The chemical problem here is a patchy surface: a few greasy spots sit among acidic side chains, histidines and glycine-rich loops whose exposed backbone can hydrogen-bond. A binder has to cover the greasy spots without bringing negative charge close to the acids. The target is a bacterial acireductone dioxygenase, a metal-dependent enzyme of the methionine salvage pathway, and the binder is a nanobody. Every structure here, and every rise, fall or tie in the rankings, is a computer's estimate and not a laboratory result.

Target sequence: MKGSRVNLKDAFEKVTFLEDRTPEHSLSGEGEDAFATLSEYRDGGVFIAHYEGKSEWERHPGDELVHVLEGQTTIFLLNGDDETLISLSAGELVVVPENVWHRFDTPSGVKVMTVTPQPTEHSIERPDN

Starting nanobody: QVQLVESGGGLVQAGGSLRLSCAASGFTFTIALFRWYRQAPGKEREWVAAIITNNGSQYYADSVKGRFTISRDNAKNTVYLQMNSLKPEDTAVYYCNVDDGSFGFFLGPYWGQGTQVTVSA

The predicted pose of the binder on its target:
């Protein structure tokens, strides 16, 4: 809720660590307890997640801030036929540009916070461009 | 207010067919994903099928692949589950679920009341 303090350590204690995340987990809804909405923010929200594994492809109607608090993840950004890889470790952040398809690969686990405009488009398969 | 209403369940002999419907109303958000689940007595609820709104992609659990088809009618805000070649193991209460996609396609808060499907030997 806007106007209320959020302690990130406390917030992460309330989510469950999702092991072996696959893009298909989104289809079944398994592992939702690994994710939380902390607040509304403009046309989107502030979100956290604690997981290991691979996400589906996503893109957003505006820039997304991705901030790694613990662990490591790699972001794959689509650039036509190519992919740009950005590795993030604890204390690092990136701004994912508006309308750029991206996915995450997290082989050992991550605690991540995002500020994400909505709605998000999703794709299980690599999207066409 | 958000409502999901399943219908089309019933009693059918093995090898038969049924078509389930889930009518959705009262949403103020964009629906990103429709899902079907089922729950047999004494068992955990299991995912059956999903359809992604933005591209129409369809996905199925291995246990129903090739026999069940998920589809939607955007004009009626309704999702369907066509169930063919039914087996006694398909006996369950079938539920639909919607998700707004707010951080992946994780389990959304919106469920229907369910419709009973019973497949006799």
């Amino acid at each position: 809720m806007k106007g209320s303090r959020v302690n990130l350590k406390d917030a992460f204690e309330k989510v469950t660590f999702l092991e072996d995340r696959t893009p298909e987990h989104s289809l079944s809804g398994e592992g939702e307890d690994a994710f939380a909405t902390l607040s509304e923010y403009r046309d989107g929200g502030v979100f956290i997640a604690h997981y290991e594994g691979k996400s589906e492809w996503e893109r957003h109607p505006g820039d997304e801030l991705v901030h790694v608090l613990e662990g490591q993840t790699t972001i794959f950004l689509l650039n036509g036929d190519d992919e740009t890889l950005i590795s993030l470790s604890a204390g690092e952040l990136v701004v994912v540009p508006e309308n750029v398809w991206h996915r995450f690969d997290t082989p050992s686990g991550v605690k991540v916070m995002t500020v994400t405009p909505q709605p998000t488009e999703h794709s299980i398969e690599r999207p066409d461009n | 207010q958000v409502q999901l209403v399943e219908s089309g369940g019933g009693l059918v002999q093995a090898g038969g067919s049924l078509r389930l419907s889930c009518a959705a109303s009262g949403f103020t958000f964009t629906i990103a994903l429709f899902r079907w689940y089922r729950q047999a007595p004494g068992k955990e609820r299991e995912w059956v099928a999903a359809i992604i709104t933005n591209n129409g992609s369809q996905y199925y659990a291995d246990s129903v692949k090739g026999r069940f088809t998920i589809s939607r009618d955007n004009a009626k805000n309704t999702v369907y589950l066509q169930m063919n070649s039914l087996k006694p193991e398909d006996t369950a209460v079938y539920y639909c679920n919607v998700d707004d996609g707010s951080f992946g396609f994780f389990l959304g808060p919106y469920w229907g009341q369910g419709t009973q499907v019973t497949v006799s030997a």

Numbering runs sequentially along each chain, so it differs from the usual antibody schemes. On the target, the greasy spots include L27, F35, F47, P119 and I124, and the acids include E32, E58 and E121. In the starting model, the binder's R35 (CDR1) hydrogen-bonds to the backbone of target S26 and L27, framework Y37 and W47 reach the backbone of S28 and L27, Y59 (CDR2) covers L27 and I124, and F106 and L107 (CDR3) lie over the helix and loop around G29 and E32.

The first mutant carries F106E, in CDR3. It ranks lower, and the best design so far stays the starting one. F106 rests against target H25, G29, E32 and F35; with glutamate there, the model settles on no dependable placement. A likely reason is charge, since the swap puts an acid where the phenylalanine had sat beside the target's own E32.

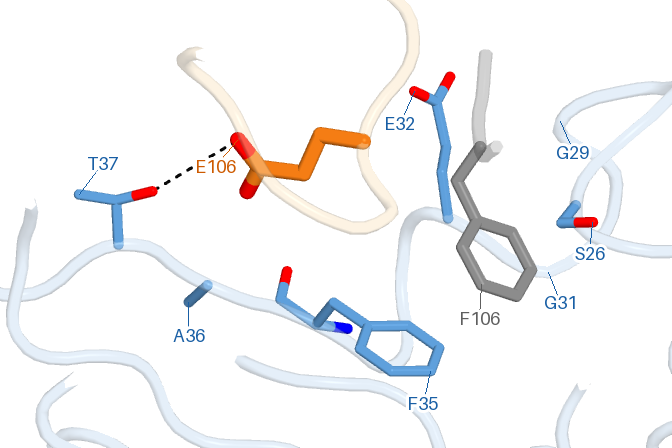
Close-up of F106E, with the old side chain in gray, the new one in orange and target residues including G29, E32 and F35 in blue. Here and below, any dashes link polar atoms that lie close in one sampled model; the discussion ignores those that don't recur across predictions.

The next mutant, F103A, trims a different CDR3 aromatic. It ranks level with the starting design, which is kept. F103 only grazes target F47, and A103 makes similarly slight contact with T37, F47 and Q118. In this pose the ring seems to have little to lose.

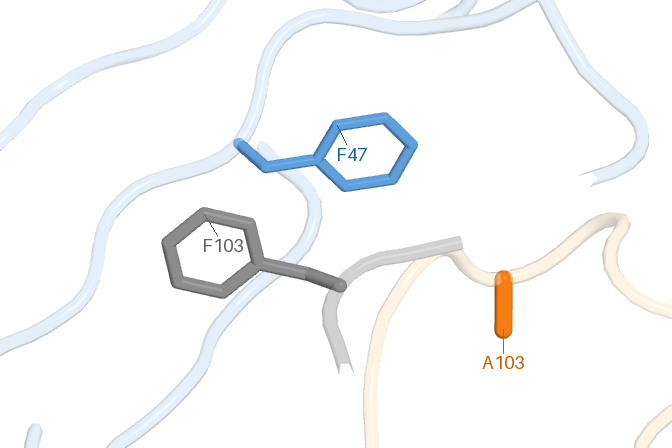
Close-up of F103A, with the old binder laid onto the new pose and target F47 drawn.

Y59R + G104Y changes CDR2 and CDR3 together. The pair is predicted to diminish binding, so neither swap is carried forward. Y59 had covered target L27 and I124, while G104 sat at the margin near E58 and H122. Neither new side chain is placed with confidence. Arginine's charge is probably a poor match for the greasy L27 and I124, but the pair can't show which swap does the harm.

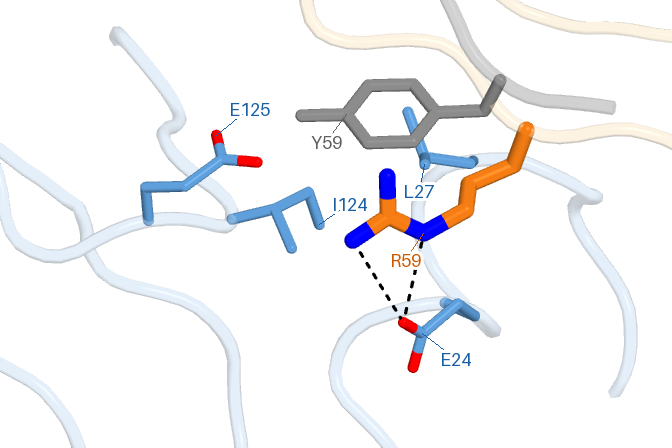
Close-up of Y59R, with target E24, L27, I124 and E125 drawn.

Y59F tests the same CDR2 position alone, removing just the tyrosine's hydroxyl. It too ranks lower and is dropped. F59 has no trustworthy pose, whereas Y59 packs against target L27 and I124. The phenylalanine keeps the ring, and the old model shows no hydrogen bond from the hydroxyl, so the contacts do not explain the loss.

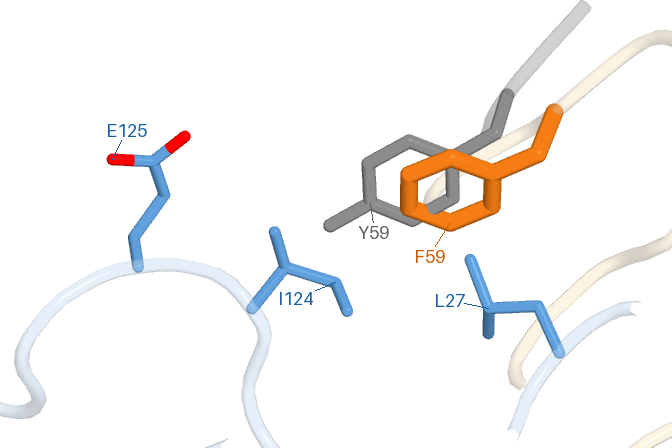
Close-up of Y59F, with target L27, I124 and E125 drawn.

F105H places a histidine in the middle of CDR3. It comes out even with the best design so far, which remains unchanged. F105 had brushed target S26, E56 and H122; H105 hydrogen-bonds to E32 and packs against it. The whole pose shifts, though: neighboring F106 leaves H25, E32 and F35 for G44 and F47, and G104 gains a backbone hydrogen bond to T37. The new polar contact may simply be paid for by the contacts F106 gives up.

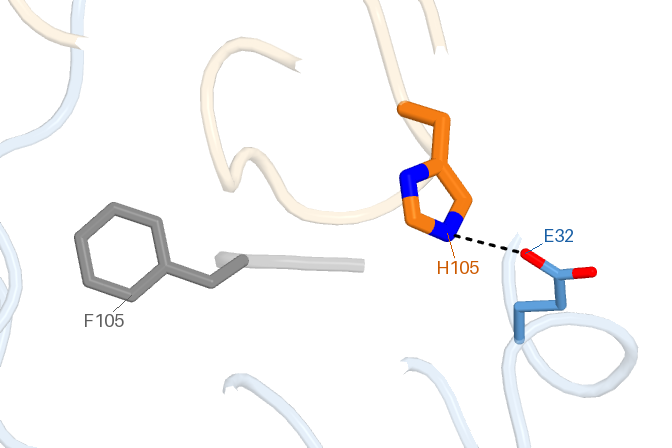
Close-up of F105H, with the old binder laid onto the new pose and target E32 drawn.

L33I + L107W alters one CDR1 and one CDR3 residue. The outcome is a tie, and neither swap is kept. L33 lies lightly near target S26 and L27, while I33 packs on H122. At the other position, W107 covers the same G29 and E32 that L107 did. The larger ring seems to be tolerated, though two swaps at once could hide opposing effects.

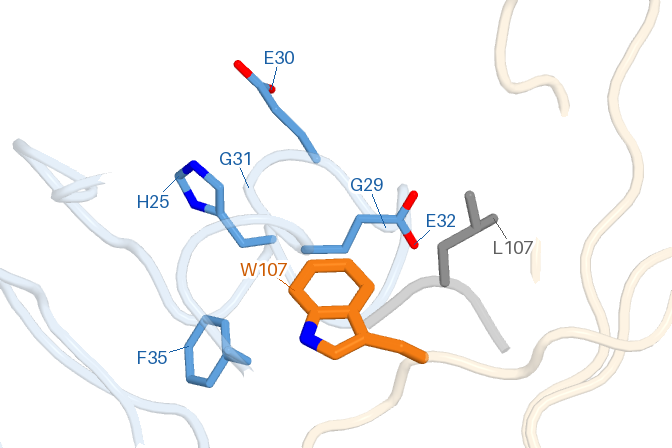
Close-up of L107W, with the old binder laid onto the new pose and target residues including G29, E32 and F35 drawn.

L107N puts a polar amide at that CDR3 position. It is expected to reduce affinity, and the starting design stays in place. L107 packs against target G29 and E32; N107 holds no steady contact. Asparagine is close to leucine in size but far more polar, so lost greasy character is the likelier culprit.

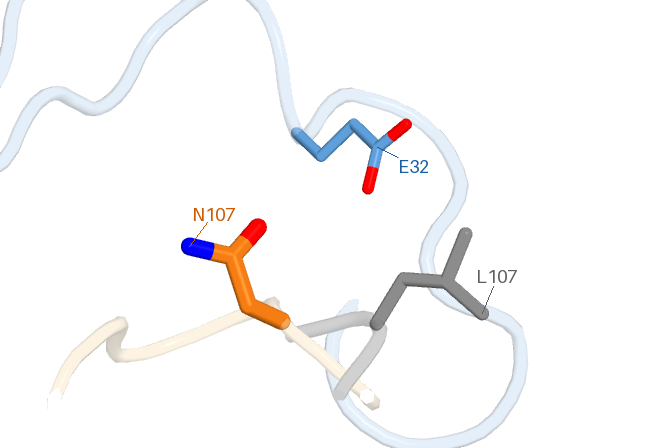
Close-up of L107N, with the old binder laid onto the new pose and target E32 drawn.

D100L replaces an acid near the start of CDR3 with a greasy residue. This mutant ranks higher and becomes the best design so far, so L100 is carried forward. D100 had no steady contact with the target; L100 forms a backbone-to-backbone hydrogen bond with T120. The pose moves, with L107 gaining Q118 while Y37 loses its packing on S28 and F106 its packing on H25 and F35. Removing a negative charge from an interface rich in target acids may help.

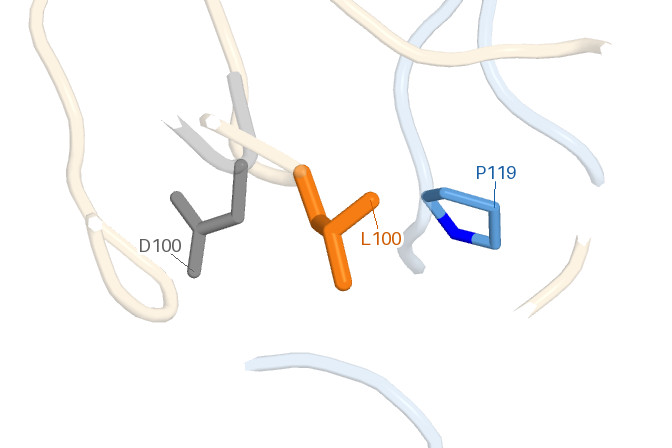
Close-up of D100L, with target P119 drawn.

F103A returns, now on the design carrying L100. This time it is predicted to diminish binding, and F103 stays. In the shifted pose F103 packs against target R21 and H25; A103 only skims E58, H60, E64 and T116. G101 and G104 gain backbone hydrogen bonds to Q118 and R21, and S102 packs on F47, yet the ranking still falls. The likely reason is that alanine is too small to replace the ring's contacts.

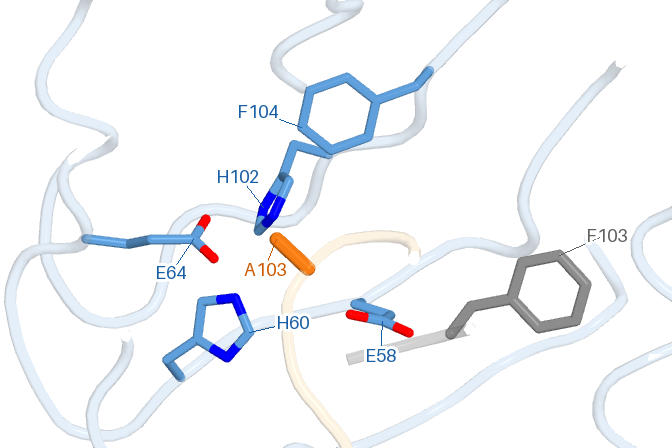
Close-up of F103A, with the old binder laid onto the new pose and target residues including E58, H60 and E64 drawn.

N54S + F103A pairs the same CDR3 swap with a CDR2 change. Together they rank about level with the best design so far, which is retained. N54 hydrogen-bonds to target E121, whereas S54 only packs on it. A103 now rests on T114, Y37 regains S28, S102 meets F47, G104 makes a backbone hydrogen bond to E58, and L107 leaves Q118. F103A alone ranked lower, so its cost seems to depend on its surroundings, but the contacts do not show how N54S would offset it.

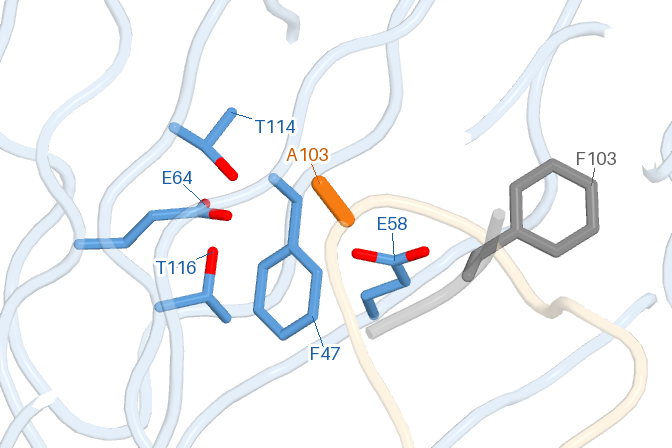
Close-up of F103A in the mutant that also carries N54S, with the old binder laid onto the new pose and target residues including F47, E58 and T114 drawn.

L107Y tries another aromatic at the CDR3 position. The ranking barely moves, and L107 is kept. L107 packs on target Q118; Y107 keeps that contact, adds packing on G44 and hydrogen-bonds to G44's backbone. The extra contacts bring no predicted gain, and nothing in the model says why.

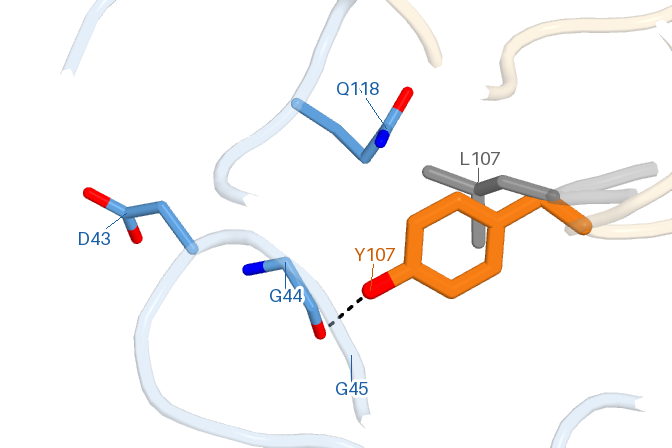
Close-up of L107Y, with target D43, G44, G45 and Q118 drawn.

N54H + G101A touches CDR2 and CDR3 at once. The mutant ranks lower, and both swaps are discarded. H54 keeps the hydrogen bond to target E121 and packs on it as well. At the second position, the backbone hydrogen bond to H122 is replaced by one to Q118, the pose shifts, and L107 loses Q118. The added methyl group at 101 may disturb the loop, but the pair leaves the blame unassigned.

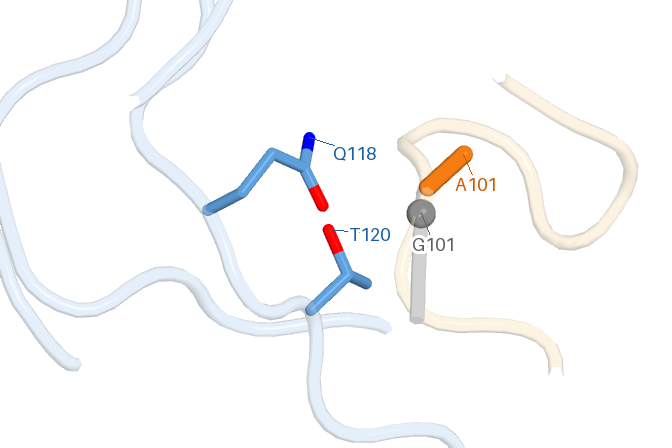
Close-up of G101A, with target Q118 and T120 drawn.

I31M changes a greasy CDR1 residue. It is expected to reduce affinity, so I31 remains. I31 packs on target P119 and E121, while M31 keeps only P119. N54 picks up packing on E121, apparently without making up the difference. Methionine is greasy too, so its longer, more flexible chain may be what suits this spot less well.

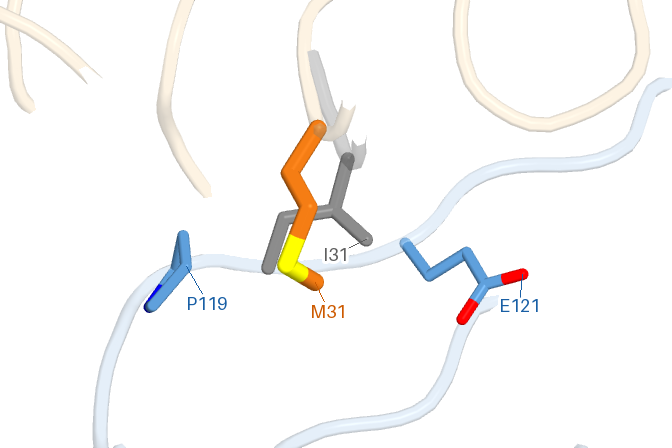
Close-up of I31M, with target P119 and E121 drawn.

D99N + F106T removes a charge and an aromatic ring from CDR3. The pair ranks higher, and both swaps are carried forward in the new best design so far. D99 had no steady contact, and N99 just touches target H122. T106 keeps the backbone hydrogen bond to T37 that F106 made. Elsewhere, R35 gains a salt bridge with E32, and F103 spreads onto G29 and G31. Losing another negative charge near the target's acids could contribute, but the two swaps' shares cannot be separated.

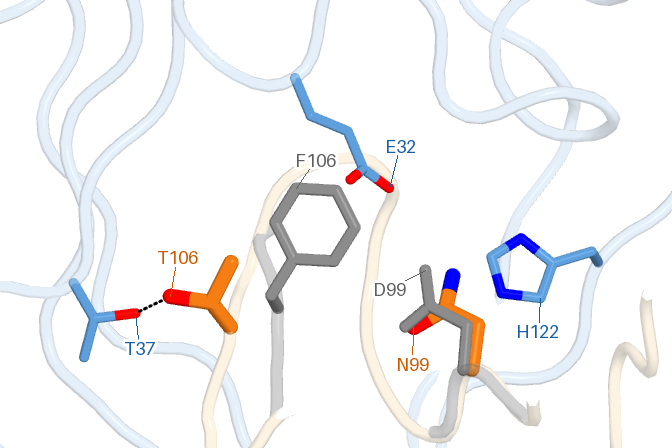
Close-up of D99N and F106T, with target E32, T37 and H122 drawn.

S102P places a proline in CDR3. It is predicted to diminish binding, and S102 is kept. S102 hydrogen-bonds to target E58 and makes a backbone hydrogen bond to T120; P102 has neither and packs on F47 and T116 instead. L100 gains P119, but R35 loses its salt bridge with E32, and F103 trades R21 and H25 for F47 and A49. Proline's side chain has no polar group with which to replace the serine's bond to E58, a probable part of the loss.

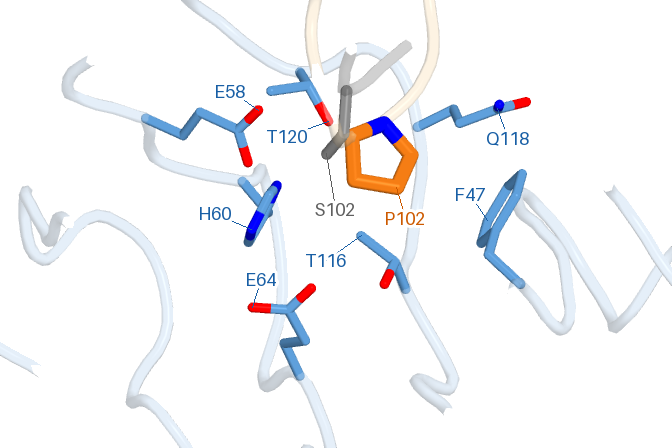
Close-up of S102P, with target residues including F47, E58, T116 and T120 drawn.

I31V shortens the CDR1 side chain slightly. It ranks on a par with the best design so far, which is unchanged. V31 packs on target P119 and E121 just as I31 does. Both are compact, branched and greasy, which probably explains the tie.

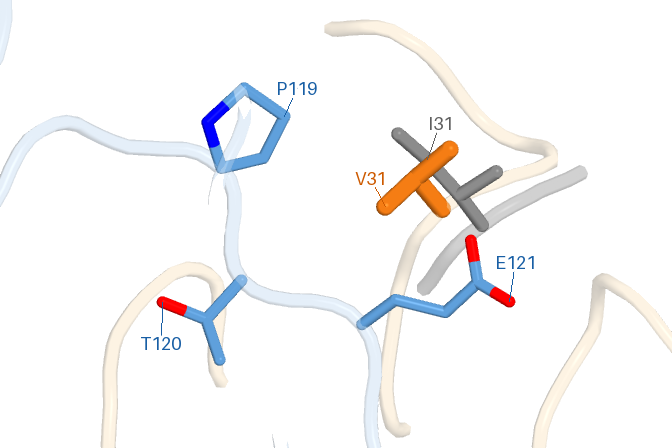
Close-up of I31V, with target P119, T120 and E121 drawn.

F105S swaps a CDR3 aromatic for a small polar residue. It is predicted to boost binding by a large margin, and S105 joins the best design so far. F105 packs on target F35 and F47, and S105 keeps only F47. N54 gains packing on E121 and L107 a backbone hydrogen bond to Q118, while S102 loses its backbone hydrogen bond to T120. These modest changes do not account for so large a rise.

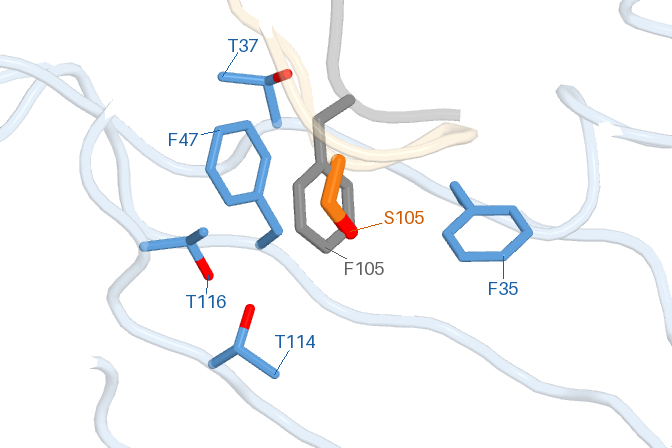
Close-up of F105S, with target F35, T37, F47, T114 and T116 drawn.

R35L replaces the CDR1 arginine with a greasy residue. The mutant ranks far lower, and R35 stays. R35 hydrogen-bonds to the backbone of target S26 and L27 and forms a salt bridge with E32; L35 merely packs on L27. Y37 and N54 gain hydrogen bonds to L27's backbone and to E121, but W47 loses its own to L27's backbone and A50 its packing there. Leucine can supply neither the charge nor the hydrogen bonds, which likely explains much of the fall.

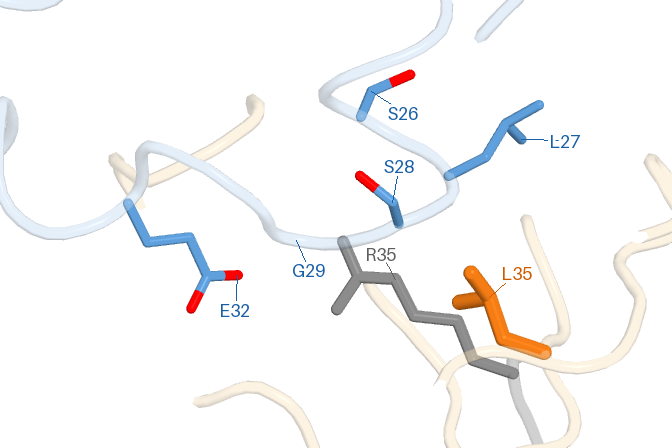
Close-up of R35L, with target S26, L27, S28, G29 and E32 drawn.

The overall best is therefore the design with D99N, D100L, F105S and F106T, which ranks far above the starting nanobody and has a confidently predicted interface.

Final nanobody: QVQLVESGGGLVQAGGSLRLSCAASGFTFTIALFRWYRQAPGKEREWVAAIITNNGSQYYADSVKGRFTISRDNAKNTVYLQMNSLKPEDTAVYYCNVNLGSFGSTLGPYWGQGTQVTVSA

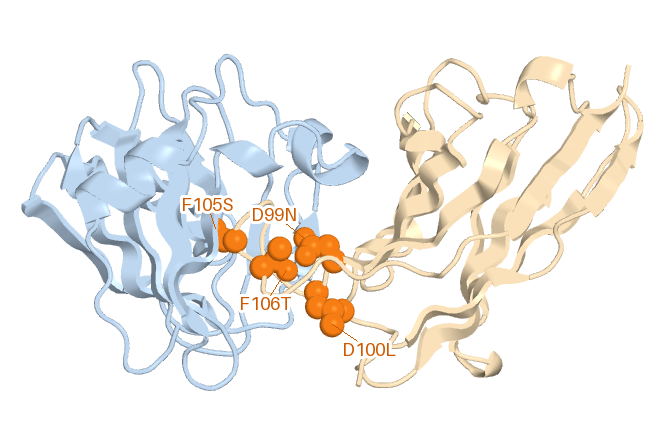
The whole final complex, with the target in pale blue, the binder in pale orange and the side chains that differ from the start as orange spheres.

For this target, the predictions favor an anchor in CDR1 and the framework: a positive, hydrogen-bonding arginine at 35, facing the backbone of target S26 and L27 and the acid E32, with Y37 and W47 beside it. They favor tyrosine at 59 over L27 and I124, since both arginine (tested with a second swap) and phenylalanine rank lower there. Position 31 suits a compact, branched greasy side chain against P119 and E121; isoleucine and valine tie, while methionine falls behind.

In CDR3, position 107 accepts leucine or tyrosine, and apparently tryptophan, but not asparagine. F103 earns its place once the loop has shifted and it can spread over R21, H25 and the glycine loop, though the tie with N54S leaves some doubt. Serine at 102, near E58, is favored over proline. At 105 a small polar serine ranks far above phenylalanine, for reasons the contacts leave open, whereas histidine only tied in the earlier pose. Leucine is favored over aspartate at 100, and asparagine at 99 with threonine at 106 helps as a pair.

What to avoid, on these predictions, is acid at 106 near E32, needless negative charge at 100 and perhaps 99, and any swap that costs R35 its polar contacts.